Substitutions in a minibinder against a TNT 1-94 Pol polyprotein

A tyrosine flanked by acidic residues marked the binding site on this target, a segment of the retrovirus-related Pol polyprotein from transposon TNT 1-94 of rosids. All structures and outcomes below were computed, and none was tested experimentally.

Target sequence: MHAQLQALCKEFEILHMKAGESVDEYFARTLTIANRMRIHGEKMEDVRIIEKIICSMTSKFDYVVYSIEESNDIDTMSVDELQCSLLMHEQHMSNHVEEEQALKVTHAGNFSGRSGRR

Starting binder, 66 residues: SMFESFQKVQNNLLNKIRTVIKQIEDAEDDGDDDEVEHLIKHLIRLIRRFVRLGEFFLDALKMQAQ

Folding the sequences together gives this model.
């Protein structure tokens, strides 16, 4: 019983995002292993999958991982929500939308947080 | 502020680590060796998260600590 599951657990442990791999490819590989573990009776809750994913992403996603950790309770997040957030970030990295997003943040900013004399 | 955001994320990870340590103790008391192995692997992932984000934050703090 444990030998088959042990091999899958090892595979899940060493899994990491490869250089040049897309978010969709990374999620597909990770979920394939996680689903095989579930078939063998392993408890594979979303939080466990999410933790593995964010722990093992390439460093170019460090800022978005920080943003997710700061803004969300990982325990209440779904795998689909994480994937959507990461896809949005990946798209901005390959587009010029980053400039428009910075402009939107500037437009959403206001004087309510007035800094006083300086 | 950056310090408050850093502290929030760091404290959240430390709380998760504390929780998993307690879960390991409970699983050991129950004699559930498979759960202990599972939880130790979870603890290792949390430690990796802590280290990875800690290095990111240290770089940010170094730029601020002029």
């Amino acid at each position: 019983m444990h030998a088959q599951l042990q091999a899958l657990c090892k595979e899940f442990e060493i899994l990491h995002m490869k250089a040049g791999e897309s978010v969709d490819e990374y999620f597909a590989r990770t979920l394939t292993i996680a689903n095989r573990m579930r078939i063998h009776g392993e408890k594979m809750e979303d939080v466990r999958i999410i933790e593995k994913i964010i722990c093992s992403m390439t460093s170019k996603f460090d800022y978005v991982v920080y943003s997710i950790e700061e803004s969300n309770d990982i325990d209440t997040m779904s795998v689909d929500e994480l994937q959507c957030s990461l896809l949005m970030h990946e798209q901005h990295m390959s587009n010029h939308v980053e400039e428009e997003q910075a402009l939107k943040v500037t437009h959403a900013g206001n004087f309510s947080g007035r800094s006083g004399r300086r | 502020s950056m310090f408050e955001s850093f502290q929030k994320v760091q404290n959240n990870l430390l709380n998760k680590i504390r929780t998993v340590i307690k879960q390991i103790e409970d699983a050991e008391d129950d004699g559930d060796d498979d759960e202990v192995e599972h939880l130790i692997k979870h603890l290792i992932r949390l430690i990796r998260r802590f280290v990875r984000l800690g290095e990111f934050f240290l770089d940010a703090l170094k730029m601020q600590a002029q």

That tyrosine, Tyr66, lay against Val9 from the binder's first helix and Leu53 and Phe56 from its second. Nearby, binder Arg49 formed salt bridges with target Glu51 and Glu69, and binder Arg52 with target Asp62. Each design was made from, and compared with, the best binder so far, called the template.

1. The pair p.Lys41Arg and p.Arg48Asn left predicted binding about the same. Position 41, on the second helix, went from grazing target Cys9 to placing a positive charge near target Arg48. Binder Asn48 shed the old charge near target Lys52 and only brushed target Cys55. One repulsion may simply have replaced another, and the template stayed.

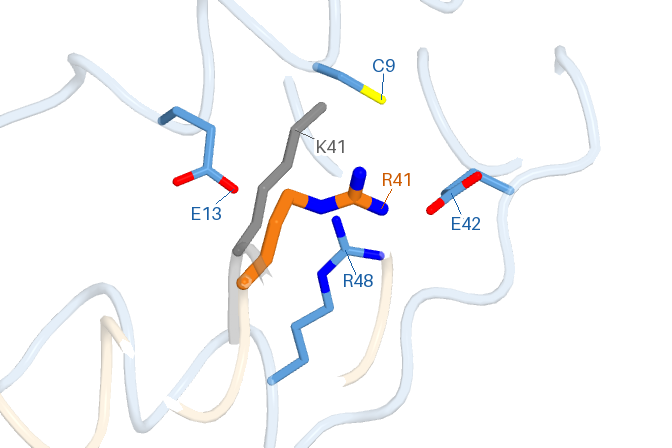
The p.Lys41Arg site with target Cys9, Glu13, Glu42 and Arg48, showing the old side chain in gray, the new in orange and target residues in blue. These views use one predicted model apiece and draw its polar contacts as dashes; the discussion ignores those that don't recur across predictions.

2. Reversing a second-helix charge with p.Glu37Arg made no appreciable difference to predicted binding. Neither side chain held a steady target contact, and the substitution was dropped.

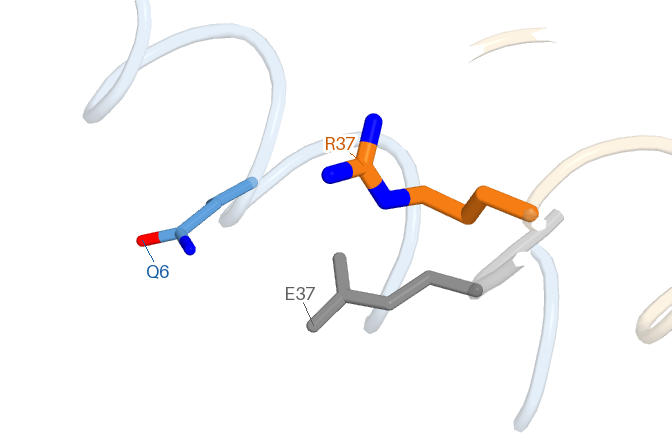
The p.Glu37Arg site with target Gln6.

3. With p.Glu37Asp, predicted binding was again essentially unchanged. The shorter acid also lacked a lasting partner, so despite small contact changes elsewhere, position 37 seemed to lie outside the interface. The template kept its glutamate.

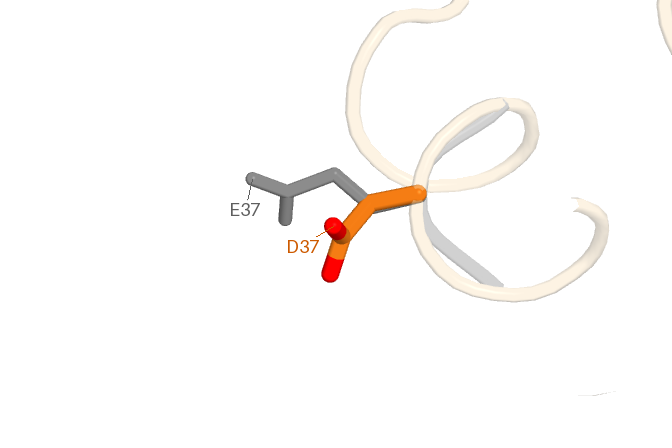
The p.Glu37Asp site, old binder overlaid on the new pose, with no target residue close enough to draw.

4. The substitution p.His42Lys was predicted to improve binding. The histidine, on the second helix, had hydrogen-bonded to target Glu51, whereas the lysine made no steady contact. Elsewhere, binder Arg49 gained a salt bridge to target Asp75, and binder Arg48 no longer sat near target Lys52. The benefit may have been indirect, or come from added positive charge facing an acidic surface. This became the template.

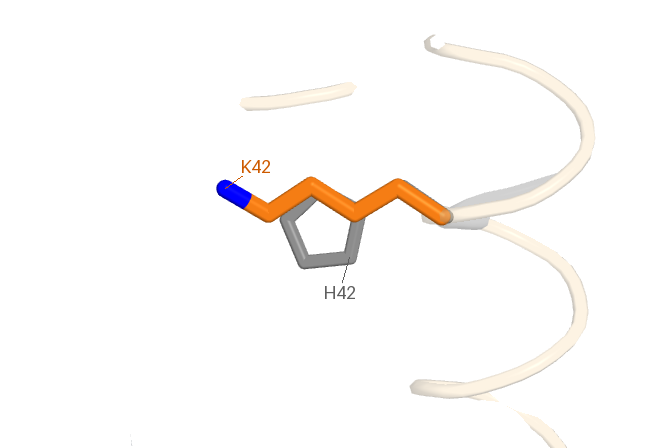
The p.His42Lys site, old binder overlaid on the new pose, with no target residue in range.

5. Together, p.Lys16Glu and p.Phe57Leu were predicted to impair binding severely. No reliable pose emerged, and both were discarded. Binder Lys16, on the first helix, had bridged target Asp73 and Asp75, while binder Phe57 had no steady partner. An acid facing two aspartates was the likelier culprit, though neither substitution was tested alone.

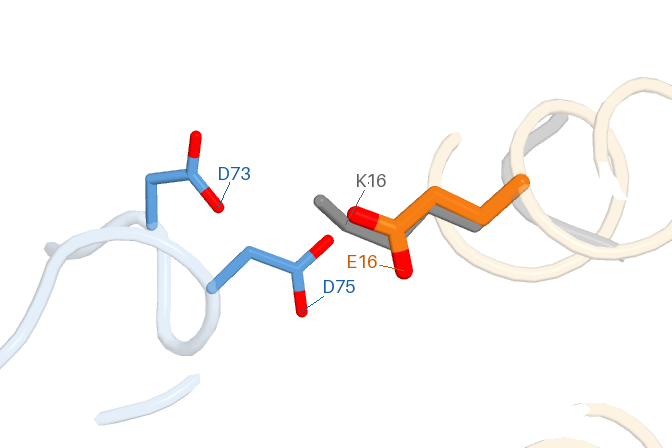
The p.Lys16Glu variant overlaid on the earlier pose, with target Asp73 and Asp75.

6. Combining p.Arg45Val with p.Arg49Asn greatly impaired predicted binding. Both arginines, a turn apart on the second helix, had paired with target Glu51. Binder Arg49 also reached target Glu69 and Asp75 and lay against Ile54, Cys55 and Ile74. Short neutral side chains could supply neither that charge nor that reach, which probably explained why the complex could not be placed with confidence. The template stood.

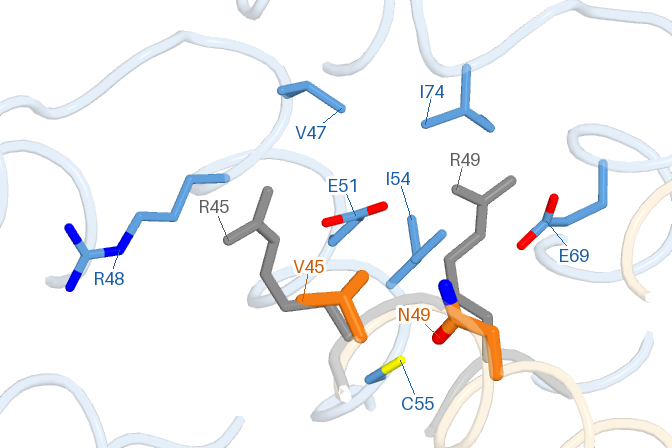
The p.Arg45Val and p.Arg49Asn variant on the earlier pose, with target Arg48, Glu51, Ile54, Cys55, Glu69 and Ile74.

7. The conservative p.Arg52Lys was predicted to improve binding. Lysine kept the salt bridge to target Asp62 and the packing against target Cys55, but gave up arginine's hydrogen bonds to the target backbone at Ile54, Cys55 and Met57. Those bonds were apparently dispensable, although the contacts did not explain the gain. Lys52 entered the template.

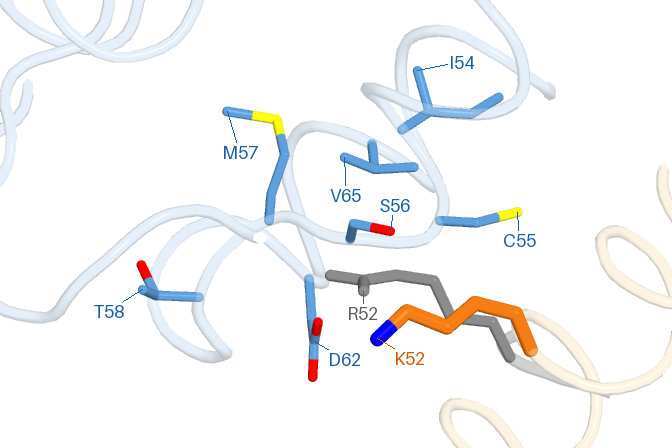
The p.Arg52Lys site with target Ile54, Cys55, Met57 and Asp62.

8. On its own, p.Arg49Gln was predicted to impair binding drastically, leaving no dependable pose. The arginine had bridged target Glu51, Glu69 and Asp75 while packing against Ile54, Cys55 and Ile74. Glutamine is polar but shorter and uncharged, and presumably could not hold that acidic cluster. Arg49 was retained.

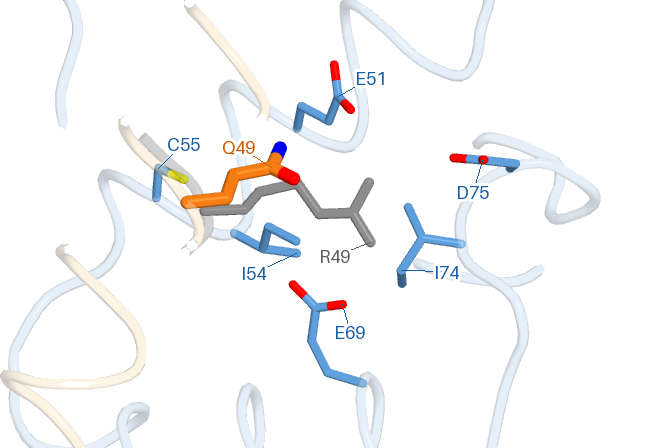
The p.Arg49Gln variant on the earlier pose, with target Glu51, Ile54, Cys55, Glu69, Ile74 and Asp75.

9. A large loss of predicted binding followed p.Phe56Leu. The ring, late in the second helix, had rested on target Asp62, Tyr63 and Tyr66, and with leucine the pose became uncertain. In this template, the smaller side chain may have covered too little of that patch. It was not adopted.

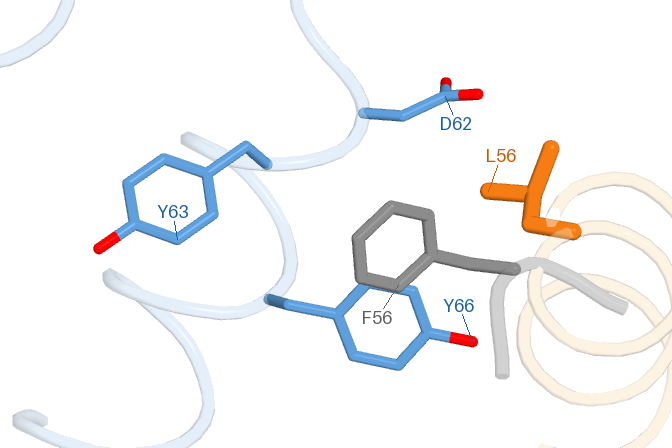
The p.Phe56Leu site with target Asp62, Tyr63 and Tyr66.

10. The pair p.Phe6Ile and p.Leu39Tyr was predicted to improve binding. On the first helix, Ile6 still packed against target Tyr66, though without Phe6's backbone hydrogen bond. Binder Met2 now met target Tyr63 and Tyr66, and binder Ser5 hydrogen-bonded to the latter. Position 39 had no steady contact before or after. The first helix seemed better seated, but the credit could not be divided, and both were carried forward.

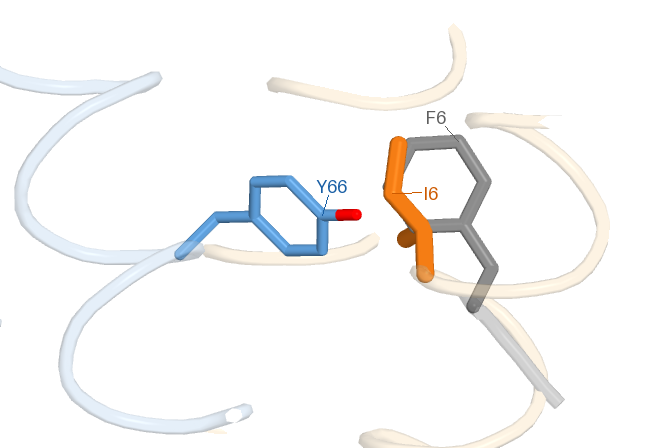
The p.Phe6Ile site with target Tyr66.

11. Introducing p.Arg45Phe was predicted to impair binding heavily. The ring packed against target Glu51, Ile54 and Cys55, but the salt bridge to Glu51 vanished, as did one between binder Arg48 and target Glu13. Hydrophobic contact apparently could not replace charge pairing, even with the repulsion from target Arg48 removed. The template kept Arg45.

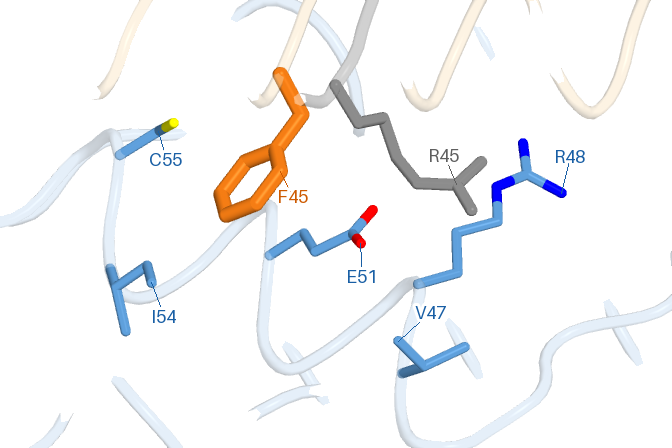
The p.Arg45Phe site with target Arg48, Glu51, Ile54 and Cys55.

12. With p.Ile6Glu and p.Arg49Lys, predicted binding was badly impaired, and no credible pose remained. The first put a charge where isoleucine had touched target Tyr66. The second kept its charge but lacked the broad guanidinium group that had spanned target Glu51 and Glu69. Either could have been responsible, and neither was kept.

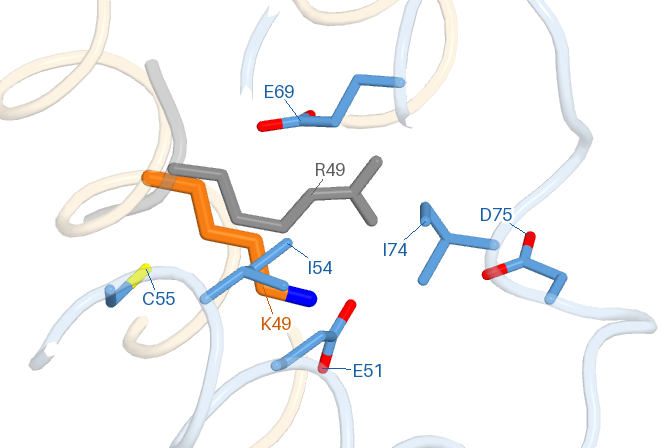
The p.Arg49Lys site on the earlier pose, with target Glu51, Ile54, Cys55 and Glu69.

13. Pairing p.Arg48Trp with p.Arg49Lys also sharply impaired predicted binding, and the binder found no settled position. Tryptophan could not reproduce binder Arg48's salt bridge to target Glu13. Asparagine had been tolerated there in an earlier template, so suspicion fell more on Lys49, though tryptophan's bulk might also have mattered. Both were rejected.

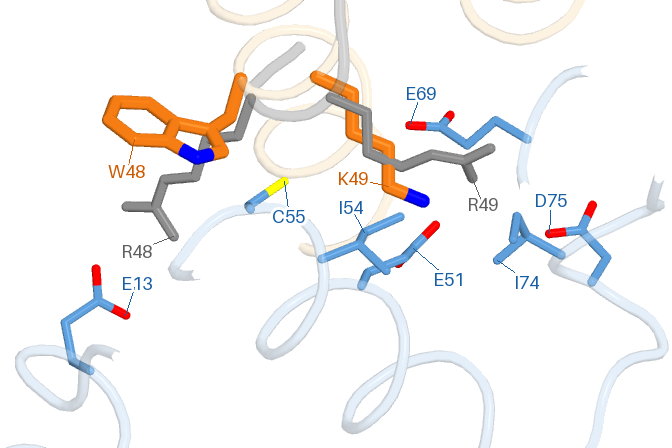
The p.Arg48Trp and p.Arg49Lys variant on the earlier pose, with target Glu13, Glu51 and Glu69.

14. The substitution p.Phe56Lys was predicted to impair binding markedly. Lysine made a salt bridge to target Asp62 but abandoned the packing on Asp62, Tyr63 and Tyr66, and binder Met2 and Ser5 each lost a contact with those tyrosines. The patch seemed to need nonpolar cover more than another ion pair, and the template was unchanged.

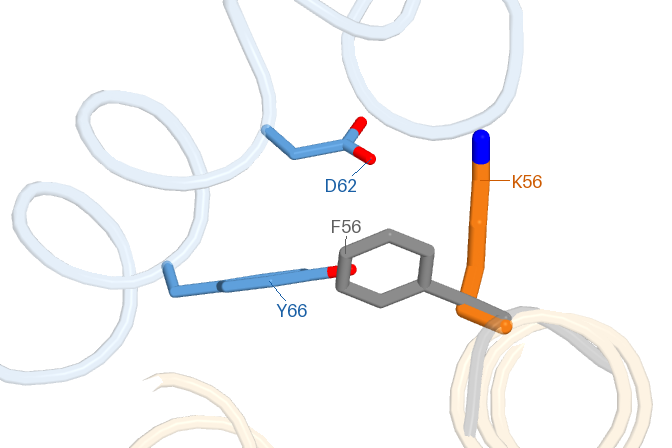
The p.Phe56Lys site, old binder overlaid on the new pose, with target Asp62 and Tyr66.

15. Together, p.Ile6Phe and p.Phe56Tyr were predicted to impair binding, though less drastically. Binder Tyr56 kept the same three packing partners, while Phe6 traded packing on target Tyr66 for a backbone hydrogen bond. Binder Met2 lost both target tyrosines, and binder Lys42 lost a salt bridge it had by then formed with target Glu51. The bulkier pair may have displaced the first helix, and was set aside.

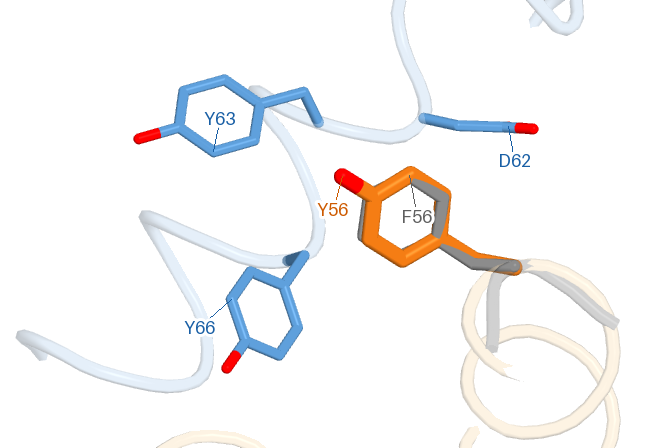
The p.Phe56Tyr site with target Asp62, Tyr63 and Tyr66.

16. Two acids, p.Arg45Asp and p.Phe56Glu, were predicted to impair binding profoundly. One replaced the partner of target Glu51, and the other replaced the ring lying on target Asp62 and the tyrosines. Repulsion at both places plausibly accounted for the lack of a trustworthy pose. The template stayed.

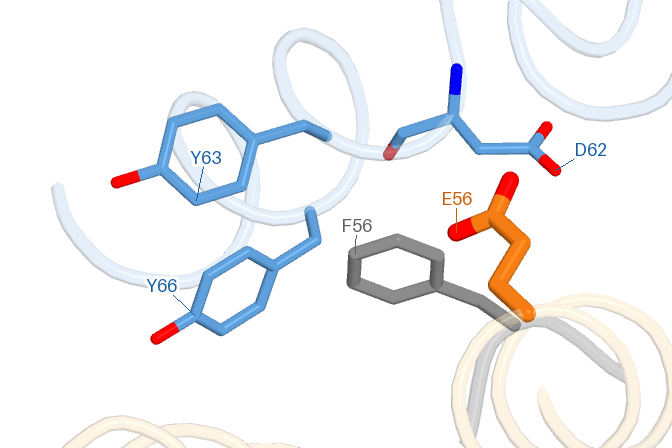
The p.Phe56Glu site on the earlier pose, with target Asp62, Tyr63 and Tyr66.

17. Exchanging two basic residues through p.Arg49Lys and p.Lys52Arg greatly impaired predicted binding. Net charge was preserved, yet the pose that had joined them to target Glu51, Glu69 and Asp62 was no longer well defined. Since Arg52 had been compatible with earlier templates, Lys49 again looked responsible, although it was never tested alone. The exchange was discarded.

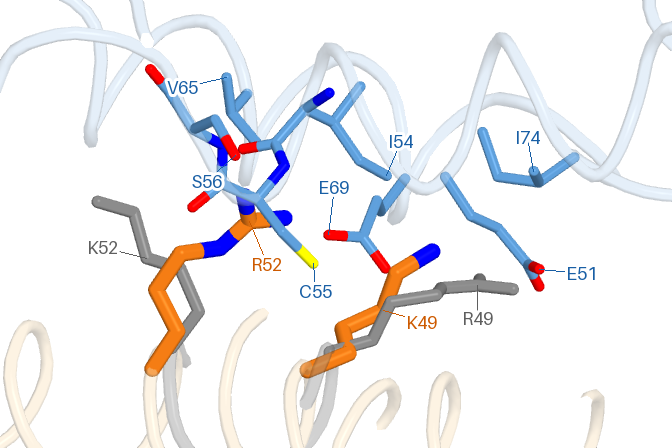
The p.Arg49Lys and p.Lys52Arg variant on the earlier pose, with target Glu51, Ile54, Cys55 and Glu69.

18. The combination of p.Phe3Pro and p.Phe56Leu was predicted to improve binding greatly. Position 3, at the start of the first helix, had no steady target contact in either form. Binder Leu56 packed against target Asp62 and Tyr63 but, unlike phenylalanine, not Tyr66. The pose shifted, adding packing of binder Lys41, Lys42 and Arg45 on target Glu13, Glu51 and Lys52, respectively, while binder Lys16 lost target Asp73. Leucine had fared badly in design 9, so its effect probably depended on Pro3, on the Ile6 and Tyr39 acquired since, or on both. This became the template.

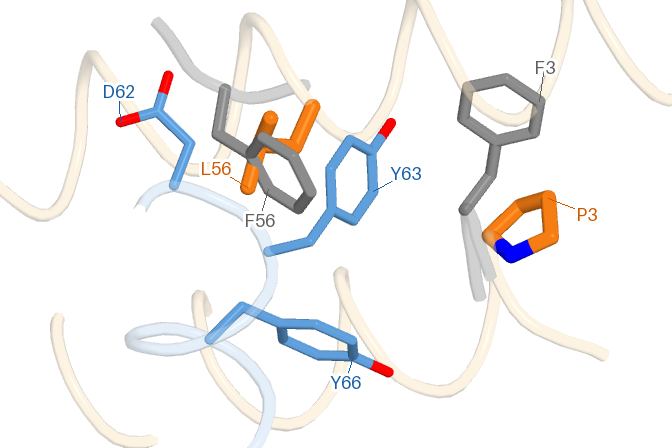
The p.Phe3Pro and p.Phe56Leu design with target Asp62, Tyr63 and Tyr66.

Design 18 was the best overall, with a confidently modelled interface and far better predicted binding than the start. It carried p.Phe3Pro, p.Phe6Ile, p.Leu39Tyr, p.His42Lys, p.Arg52Lys and p.Phe56Leu.

Final binder: SMPESIQKVQNNLLNKIRTVIKQIEDAEDDGDDDEVEHYIKKLIRLIRRFVKLGELFLDALKMQAQ

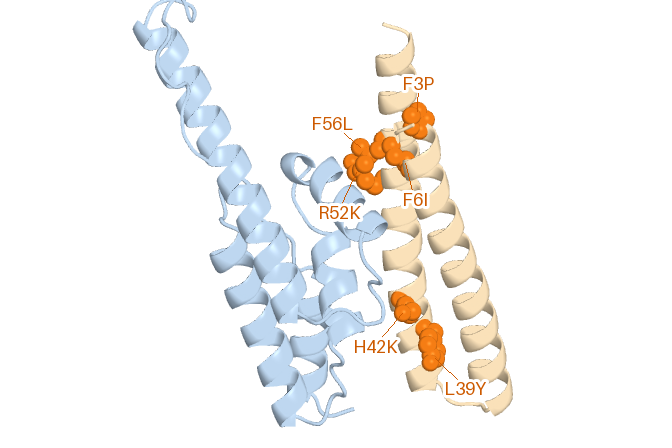
The final complex, target pale blue and binder pale orange, with side chains that differ from the start as orange spheres.

The predictions favored a binder that covered the target's tyrosines with nonpolar side chains and met its acids with basic ones. Binder Ile6, Val9 and Leu53 lay on target Tyr66, with Ser5 adding a hydrogen bond, while Met2 and Leu56 covered target Tyr63. Position 56 favored a hydrophobic residue, but the choice between leucine and phenylalanine depended on the rest of the binder.

Among the charges, the predictions favored arginine at binder position 49, paired with target Glu69, and at 45, paired with target Glu13 and Glu51. Lysine suited binder positions 42, 52 and 16, opposite target Glu51, Asp62 and Asp75, respectively. They disfavored every design that replaced Arg45 or Arg49, even with lysine at 49, and every design that put a charge at 56 or an acid at 6 or 16, although many of those substitutions were tested only in pairs.